# Nanobody design against a Campylobacter avium VapD protein

A helical lysine, with two tyrosines on nearby strands, marked the site that a nanobody faced on this VapD family protein from Campylobacter avium. All structures were computed, and every verdict on binding came from a prediction rather than a measurement.

Target sequence: MVKRKAINFDLSTKELKKYFDNTAQAYNQIKEFMFENSFEYKQYSGYVSKEALNKKQVSKLIEKLKNQLTWLPYCVVHFDITDIAEQYDLTEQIKTPTTNLNEKQKDIRKQKK

Starting nanobody: QVKLEESGGGLVQAGGSLRLSCAASGSTSSIFIMGWFRQAPGKEREFVADILLSTGSTYYADSVKGRFTIYRDNYKNTVYLQMNSLKPEDTAVYYCNAIDPRYPADYWGQGTQVTVSS

Modelled complex:
């Protein structure tokens, strides 16, 4: 299944002390990796891929991550990937006062693509 | 955007205490980590302490362990640095730092001077 992916993780502060002077260094390396690989951060969703990814692309990303951040396997407590369901950007529709709700339902279906 | 504003610096005698504050304002809901760095004249900026905002987990430089305590305000995106048993070598400009995963660059405050005299 090809869907956008959300990545969330927790790191062990105890294990991070073996590699870093401060925890910010670790989180900044992950942030940099994510931005370089076409992820962005979404509040409540974590790092979300800008594009849909298939299983092969996910496997390749995970191997690249482990190769680039060689400390990560030893410091991760949890590392999750979740498929993101269809998302509709309704910001302009919400900001626009209107009384025609049936027309908005059809527009939402068109914006799905 | 996030703006950081430090306060609480000043002149204090050795052995004394100060509490620094750093207030984050703007779009602050996704900030992961807030912390403190310091820079003495002619030296490189060095890490002091940070706190992971989601868990409250803290981390300290060895030079300040047992003397400094970082903690957060649950409501206001404010972190504090309680500095006890101050020494002349703690004299520096103290900078607040914040890491927001939405943006590549860290946020930095303008700094607050701490001066510890004998």
């Amino acid at each position: 299944m090809v869907k956008r992916k959300a990545i969330n993780f927790d790191l062990s502060t105890k294990e991070l002390k073996k590699y870093f002077d401060n925890t910010a260094q670790a989180y900044n390396q992950i942030k940099e990796f994510m931005f370089e690989n076409s992820f962005e951060y979404k509040q409540y969703s974590g790092y979300v891929s800008k594009e849909a990814l298939n299983k092969k692309q996910v496997s390749k990303l995970i191997e690249k991550l482990k190769n680039q951040l060689t400390w990560l396997p030893y410091c991760v407590v949890h590392f999750d990937i979740t498929d993101i369901a269809e998302q509709y950007d309704l910001t302009e529709q919400i900001k626009t006062p209107t009384t025609n709700l049936n027309e908005k339902q059809k527009d939402i279906r068109k914006q799905k693509k | 955007q996030v703006k950081l504003e430090e306060s609480g610096g000043g002149l204090v005698q050795a052995g004394g205490s100060l509490r620094l504050s750093c207030a984050a304002s703007g779009s602050t809901s996704s900030i992961f980590i807030m912390g403190w760095f310091r820079q003495a004249p002619g030296k490189e900026r060095e890490f002091v302490a940070d706190i992971l905002l989601s868990t409250g987990s803290t981390y300290y430089a060895d030079s300040v362990k047992g003397r400094f305590t970082i903690y957060r305000d649950n409501y206001k995106n404010t972190v504090y640095l309680q500095m006890n048993s101050l020494k002349p070598e703690d004299t520096a400009v103290y900078y607040c730092n914040a890491i927001d995963p939405r943006y590549p660059a860290d946020y930095w405050g303008q700094g607050t001077q701490v001066t510890v005299s004998s």

Residues were numbered sequentially along each chain, not by an antibody scheme. Each round mutated the parent sequence, meaning the best design up to that point, and was compared with it.

## CDR2 and CDR3 along the target helix

Round 1 tried D50S in CDR2, which ranked worse. The binder's Asp50 had hydrogen-bonded to target Thr23, whereas the serine variant could not be placed reliably. Serine may have been too short to serve as that partner.

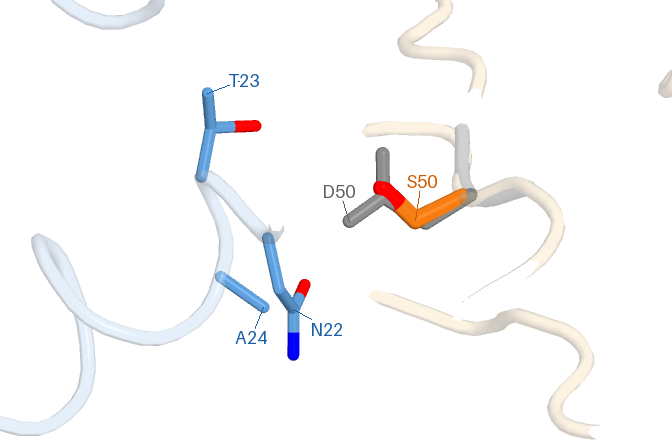
D50S beside target Asn22, Thr23 and Ala24, with the old side chain gray, the new one orange and target residues blue. Here and below, any dashes link polar atoms that lie close in one sampled model; the text counts only contacts that most of the models share.

P101I, in round 2, was predicted to be harmless. Like the CDR3 proline, isoleucine lay against target Tyr41 and Tyr47, but the pose moved. Among other changes, binder Phe32 traded target Tyr41 for Lys31, and binder Ile33 left target Tyr27. Gains and losses apparently balanced, and the parent sequence stayed.

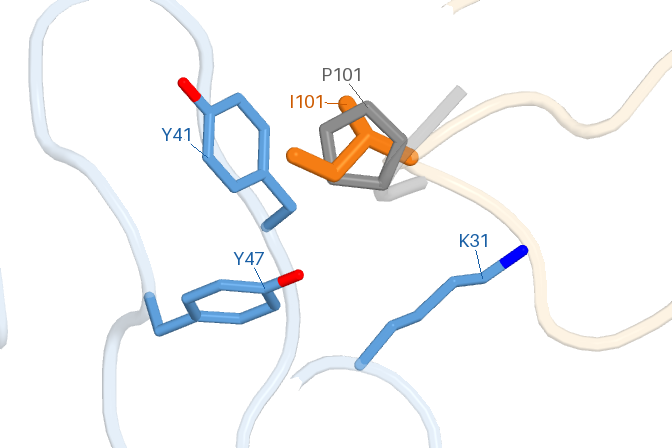
P101I with target Lys31, Tyr41 and Tyr47.

In round 3, P104W underperformed in silico. Pro104 of CDR3 had rested on target Phe35, and with tryptophan no dependable pose emerged. The large indole may have crowded the helix, or the loop may have needed proline's rigidity.

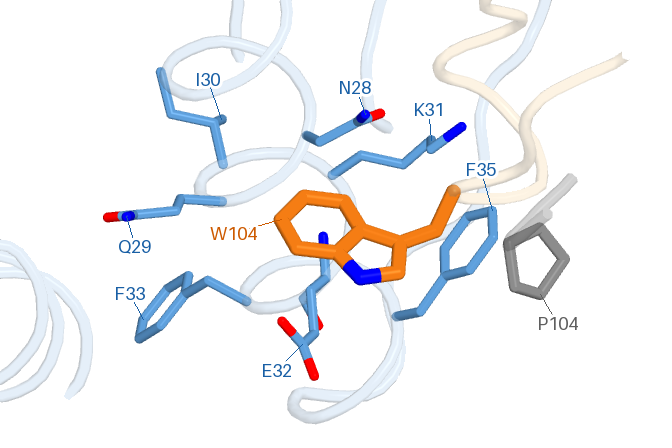
P104W laid onto the parent's pose, near target Asn28, Lys31, Glu32 and Phe35.

Round 4 made Y103P, and it came out behind in the prediction, with its placement uncertain. The binder's Tyr103 had bonded to target Lys31 through its backbone. Proline restricts backbone angles and could have bent CDR3 away from that arrangement.

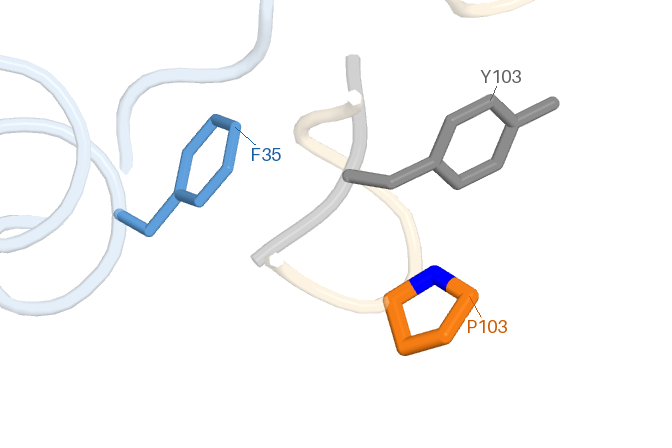
Y103P near target Phe35.

## Around target Thr23, Tyr27 and Tyr41

L52F was predicted to be harmful in round 5. Leu52 of CDR2 had sat against target Tyr27, but the variant gave no trustworthy complex. Although aromatic rings can pair well, a rigid phenyl group probably fitted this space less easily than leucine.

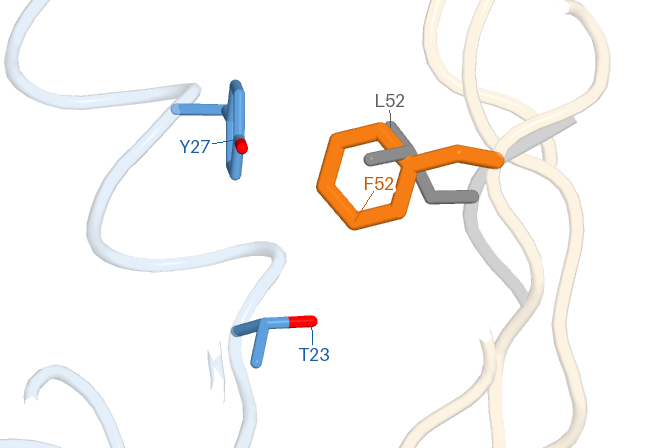
L52F with target Thr23 and Tyr27.

Round 6 brought D50N, which ranked level with the parent sequence and was not kept. Asparagine hydrogen-bonded to target Asn22 in place of Thr23. Together with the serine result, this suggested that a polar group with enough reach mattered more than negative charge.

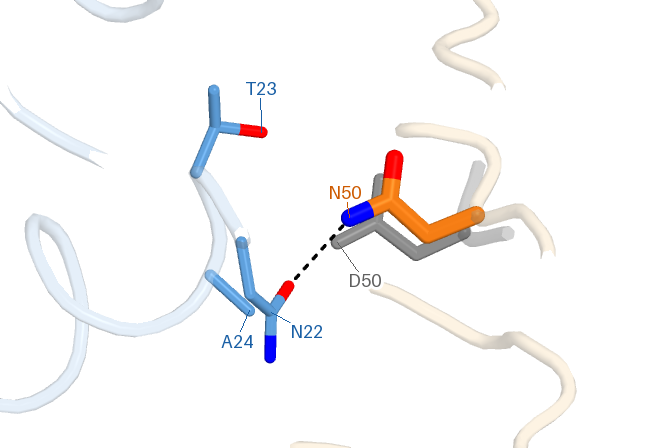
D50N with target Asn22, Thr23 and Ala24.

The same exchange in CDR3, D100N, ranked worse in round 7 and left the pose unresolved. The binder's Asp100 had held target Lys31 through its backbone, which asparagine shares, so that contact did not explain the loss. The carboxylate may have shaped the loop or favored the nearby positive charge.

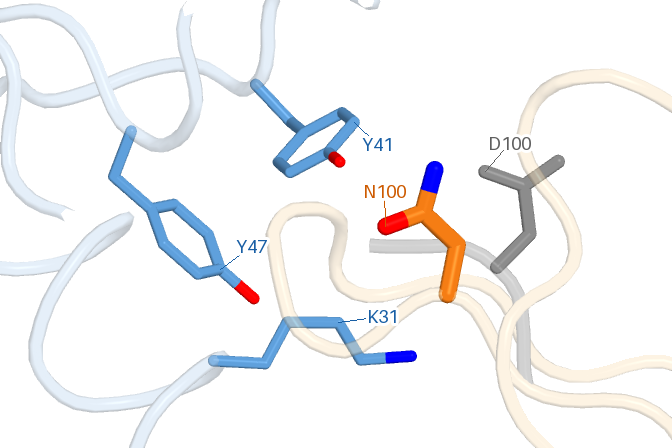
D100N laid onto the parent's pose, with target Lys31, Tyr41 and Tyr47.

With I33M, round 8 underperformed in silico. Ile33 of CDR1 had touched target Tyr27, while the methionine variant found no convincing position. A compact, branched side chain perhaps supported the ring better than a long, flexible one.

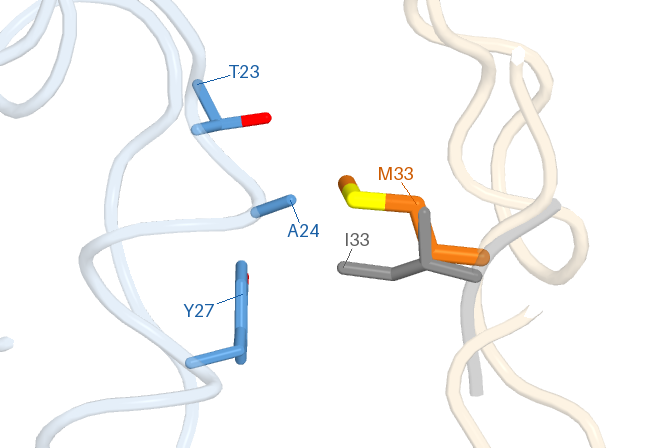
I33M with target Thr23, Ala24 and Tyr27.

F32K, in round 9, made no real difference to the prediction and was set aside. The binder's Phe32 had contacted target Tyr27 and Tyr41. Lysine gave up Tyr27 but stayed against Tyr41 and hydrogen-bonded to it, which plausibly compensated for the missing ring.

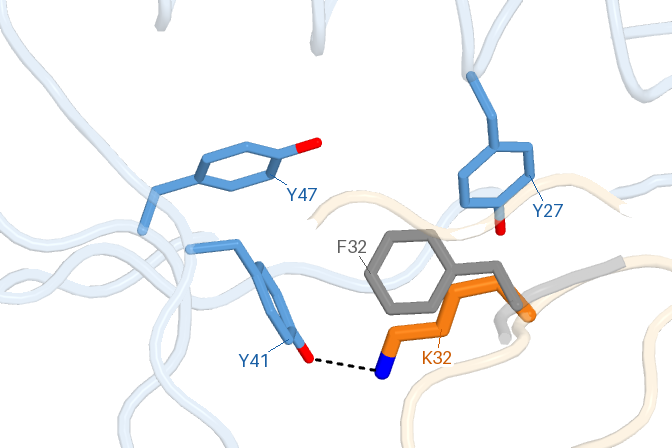
F32K with target Tyr27, Tyr41 and Tyr47.

Round 10 tested P101E, and it came out behind. Proline's packing against target Tyr41 and Tyr47 gave way to an unreliable pose. Since isoleucine had been tolerated, the likelier problem was placing a carboxylate against aromatic rings, rather than losing proline itself.

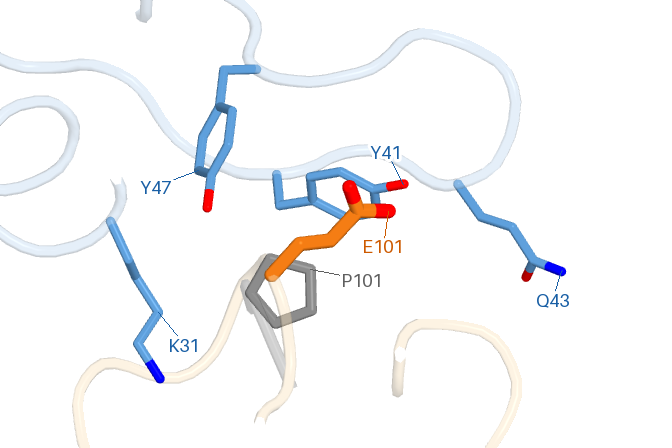
P101E laid onto the parent's pose, with target Lys31, Tyr41, Gln43 and Tyr47.

## The target's Thr13 to Thr23 stretch and the CDR3 tip

In round 11, Y59W outperformed the parent sequence in silico by a wide margin. Tyr59 of CDR2 had touched target Lys17, Asp21 and Asn22. Tryptophan kept these, extended to Thr13, Leu16, Phe20 and Thr23, and hydrogen-bonded to the Asp21 backbone. Binder Asp50 also settled against target Thr23.

The broader indole seemed to fill a partly hydrophobic nook between helix and loop, with a ring NH suited to a backbone carbonyl. This variant became the parent sequence.

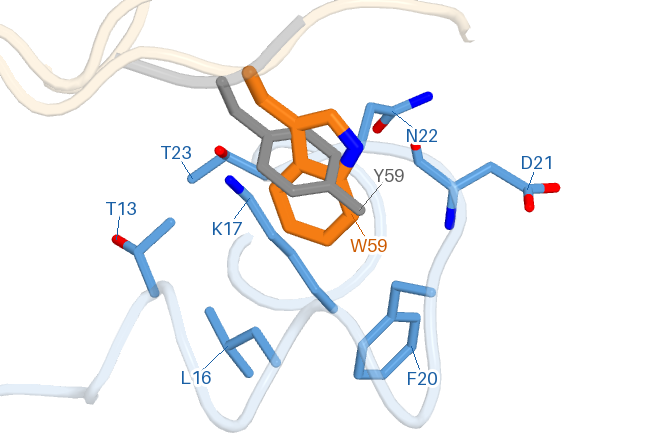
Y59W with target Thr13, Leu16, Lys17, Phe20, Asp21, Asn22 and Thr23.

Y103R was predicted to be harmless in round 12, but was not adopted. Arginine preserved the binder's backbone hydrogen bond to target Lys31. Set beside the earlier proline result, this implied that backbone shape counted for more here than the side chain.

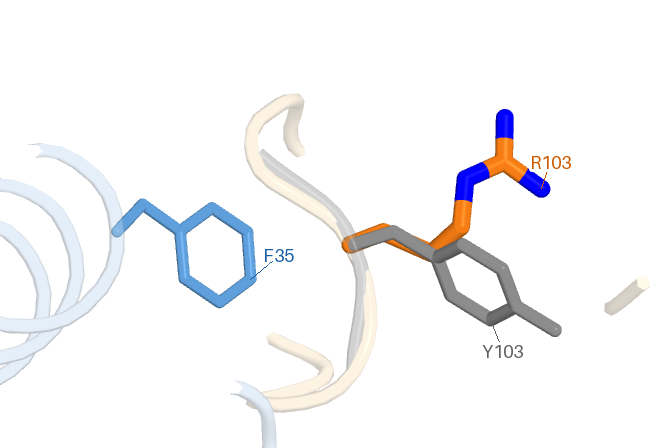
Y103R near target Phe35.

Round 13 introduced R102G, which ranked worse. Arg102 of CDR3 had leaned on target Tyr41, whereas glycine only grazed Tyr41 and Phe35. Binder Ser30 picked up contact with Tyr41, apparently too little to replace the long side chain. Glycine may also have loosened the loop.

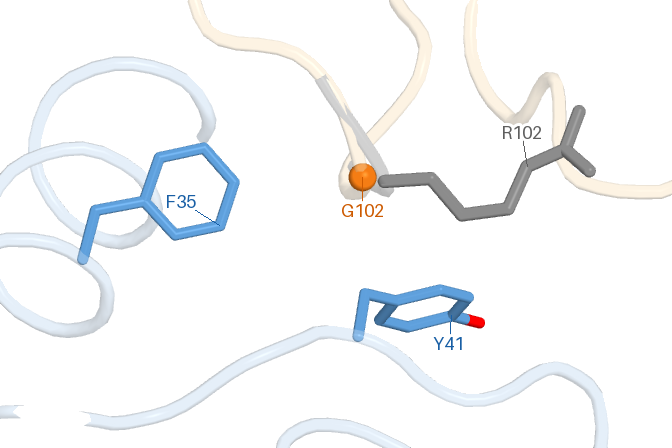
R102G with target Phe35 and Tyr41.

## The rim near target Thr13 and Gln43

S57A left the ranking essentially unchanged in round 14 and was not carried forward. Ser57 of CDR2 had hydrogen-bonded to target Thr13, which alanine merely brushed. That bond seemed dispensable, perhaps because water can satisfy polar groups at an interface edge.

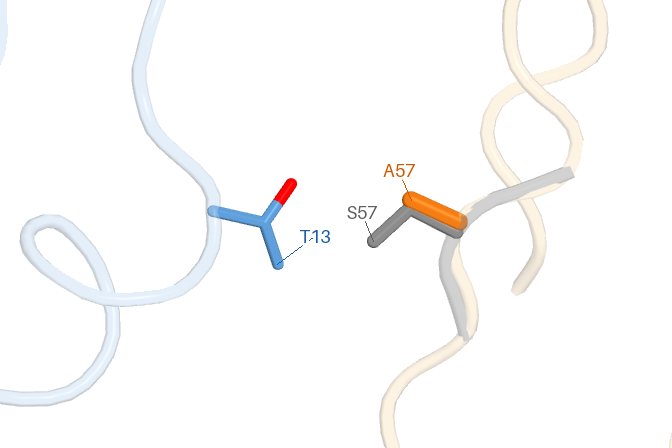
S57A with target Thr13.

In round 15, S29Y came out even with the parent sequence, which was retained. The hydrogen bond from CDR1 Ser29 to target Gln43 was replaced by tyrosine packing, and binder Ser57 gained packing against target Thr13. There was evidently room for a ring, but no predicted reward.

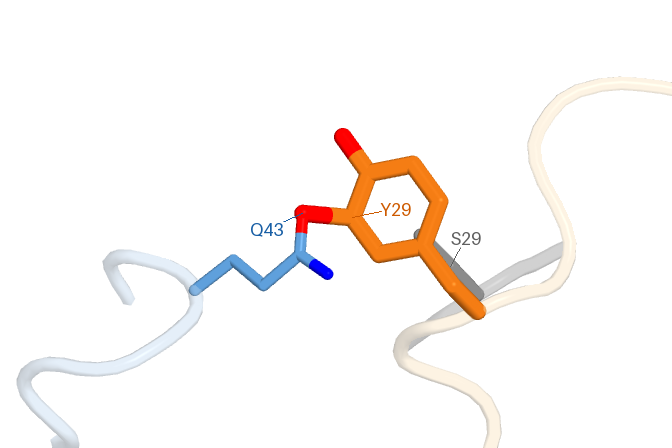
S29Y with target Gln43.

## The base of CDR3 and the CDR1 edge

I99L, in round 16, was predicted to be helpful. The binder's Ile99 had contacted target Ala24 and Asn28, and leucine reached Tyr27 as well. Binder Ile33 gained target Ala24, and binder Asp106 recovered the salt bridge to target Lys31 seen in the starting model. Moving the branch one carbon outward probably improved the fit against the helix. The mutation joined Y59W in the parent sequence.

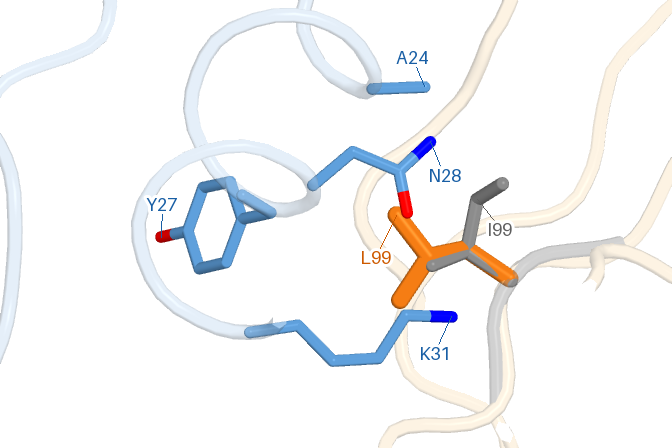
I99L with target Ala24, Tyr27, Asn28 and Lys31.

Round 17 made A105S, which ranked neither better nor worse and was dropped. Alanine and serine alike made only glancing contact with target Lys31, so the hydroxyl appeared to add little. Neighboring binder Pro104 lost a backbone hydrogen bond to Lys31 without evident cost.

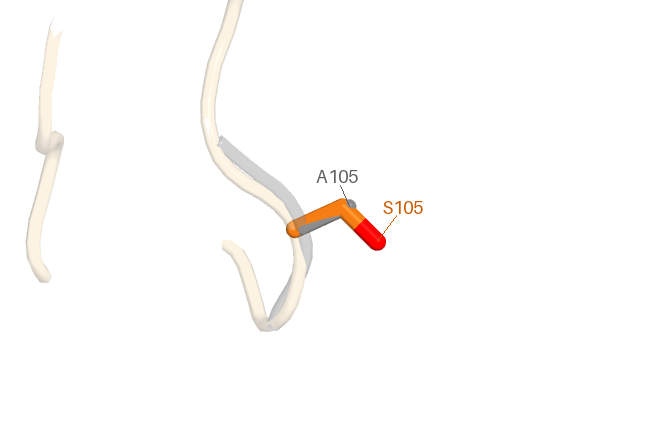
A105S, with no target residue close enough to be drawn.

S29G was neutral in silico in round 18, so the parent sequence stood. Glycine used its backbone to hydrogen-bond to target Gln43, the partner of the binder's Ser29. With serine, tyrosine and glycine all comparable, this position seemed to demand little of its side chain.

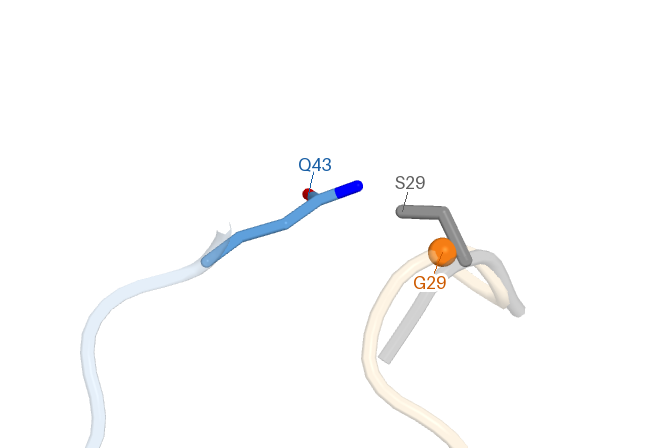
S29G with target Gln43.

In round 19, D106H came out far behind in the prediction. Asp106 of CDR3 had hydrogen-bonded to target Asn28 and formed a salt bridge with Lys31, and the histidine variant had no credible pose. A bulkier, mostly neutral imidazole cannot supply that charge pairing, which likely accounted for much of the loss.

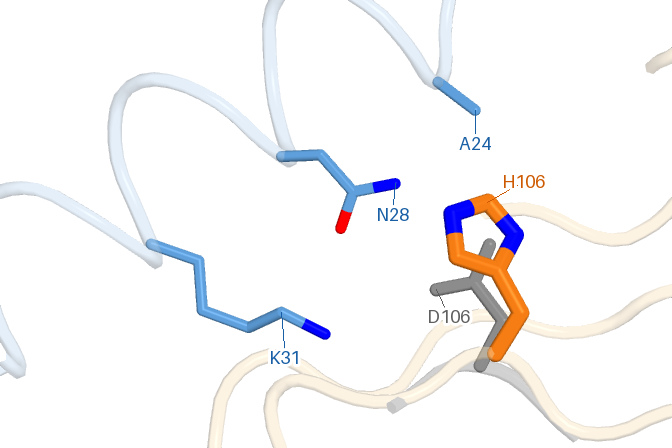
D106H laid onto the parent's pose, with target Ala24, Asn28 and Lys31.

## The complete interface

The best design overall was Y59W/I99L. It ranked far better than the starting nanobody, although its predicted interface was only moderately confident.

Final nanobody: QVKLEESGGGLVQAGGSLRLSCAASGSTSSIFIMGWFRQAPGKEREFVADILLSTGSTWYADSVKGRFTIYRDNYKNTVYLQMNSLKPEDTAVYYCNALDPRYPADYWGQGTQVTVSS

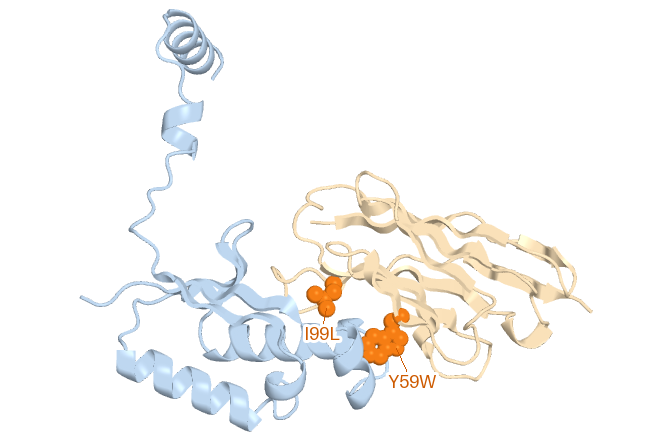
The whole final complex, with the target pale blue, the binder pale orange and the Y59W/I99L side chains as orange spheres.

At the target's helix and loop around Leu16, Phe20 and Asp21, the predictions favored a broad aromatic hydrogen-bond donor, supplied by binder Trp59. Against target Ala24, Tyr27 and Asn28, they favored branched aliphatic residues: binder Ile33, Leu52 and Leu99. Shape appeared to matter, since methionine at 33 and phenylalanine at 52 both ranked worse.

Around target Lys31, the models preferred aspartates at binder positions 100 and 106, with a CDR3 backbone able to accept hydrogen bonds. Target Tyr41 and Tyr47 suited a nonpolar residue at binder position 101, backed by the long Arg102, and target Phe35 suited the compact Pro104. Near target Asn22 and Thr23, either aspartate or asparagine served at binder position 50.

Binder positions 29, 32, 57 and 105 tolerated the replacements tried, and 103 accepted arginine. The predictions argued against serine at 50, asparagine at 100, glutamate at 101, glycine at 102, proline at 103, tryptophan at 104 and, most strongly, histidine in place of Asp106.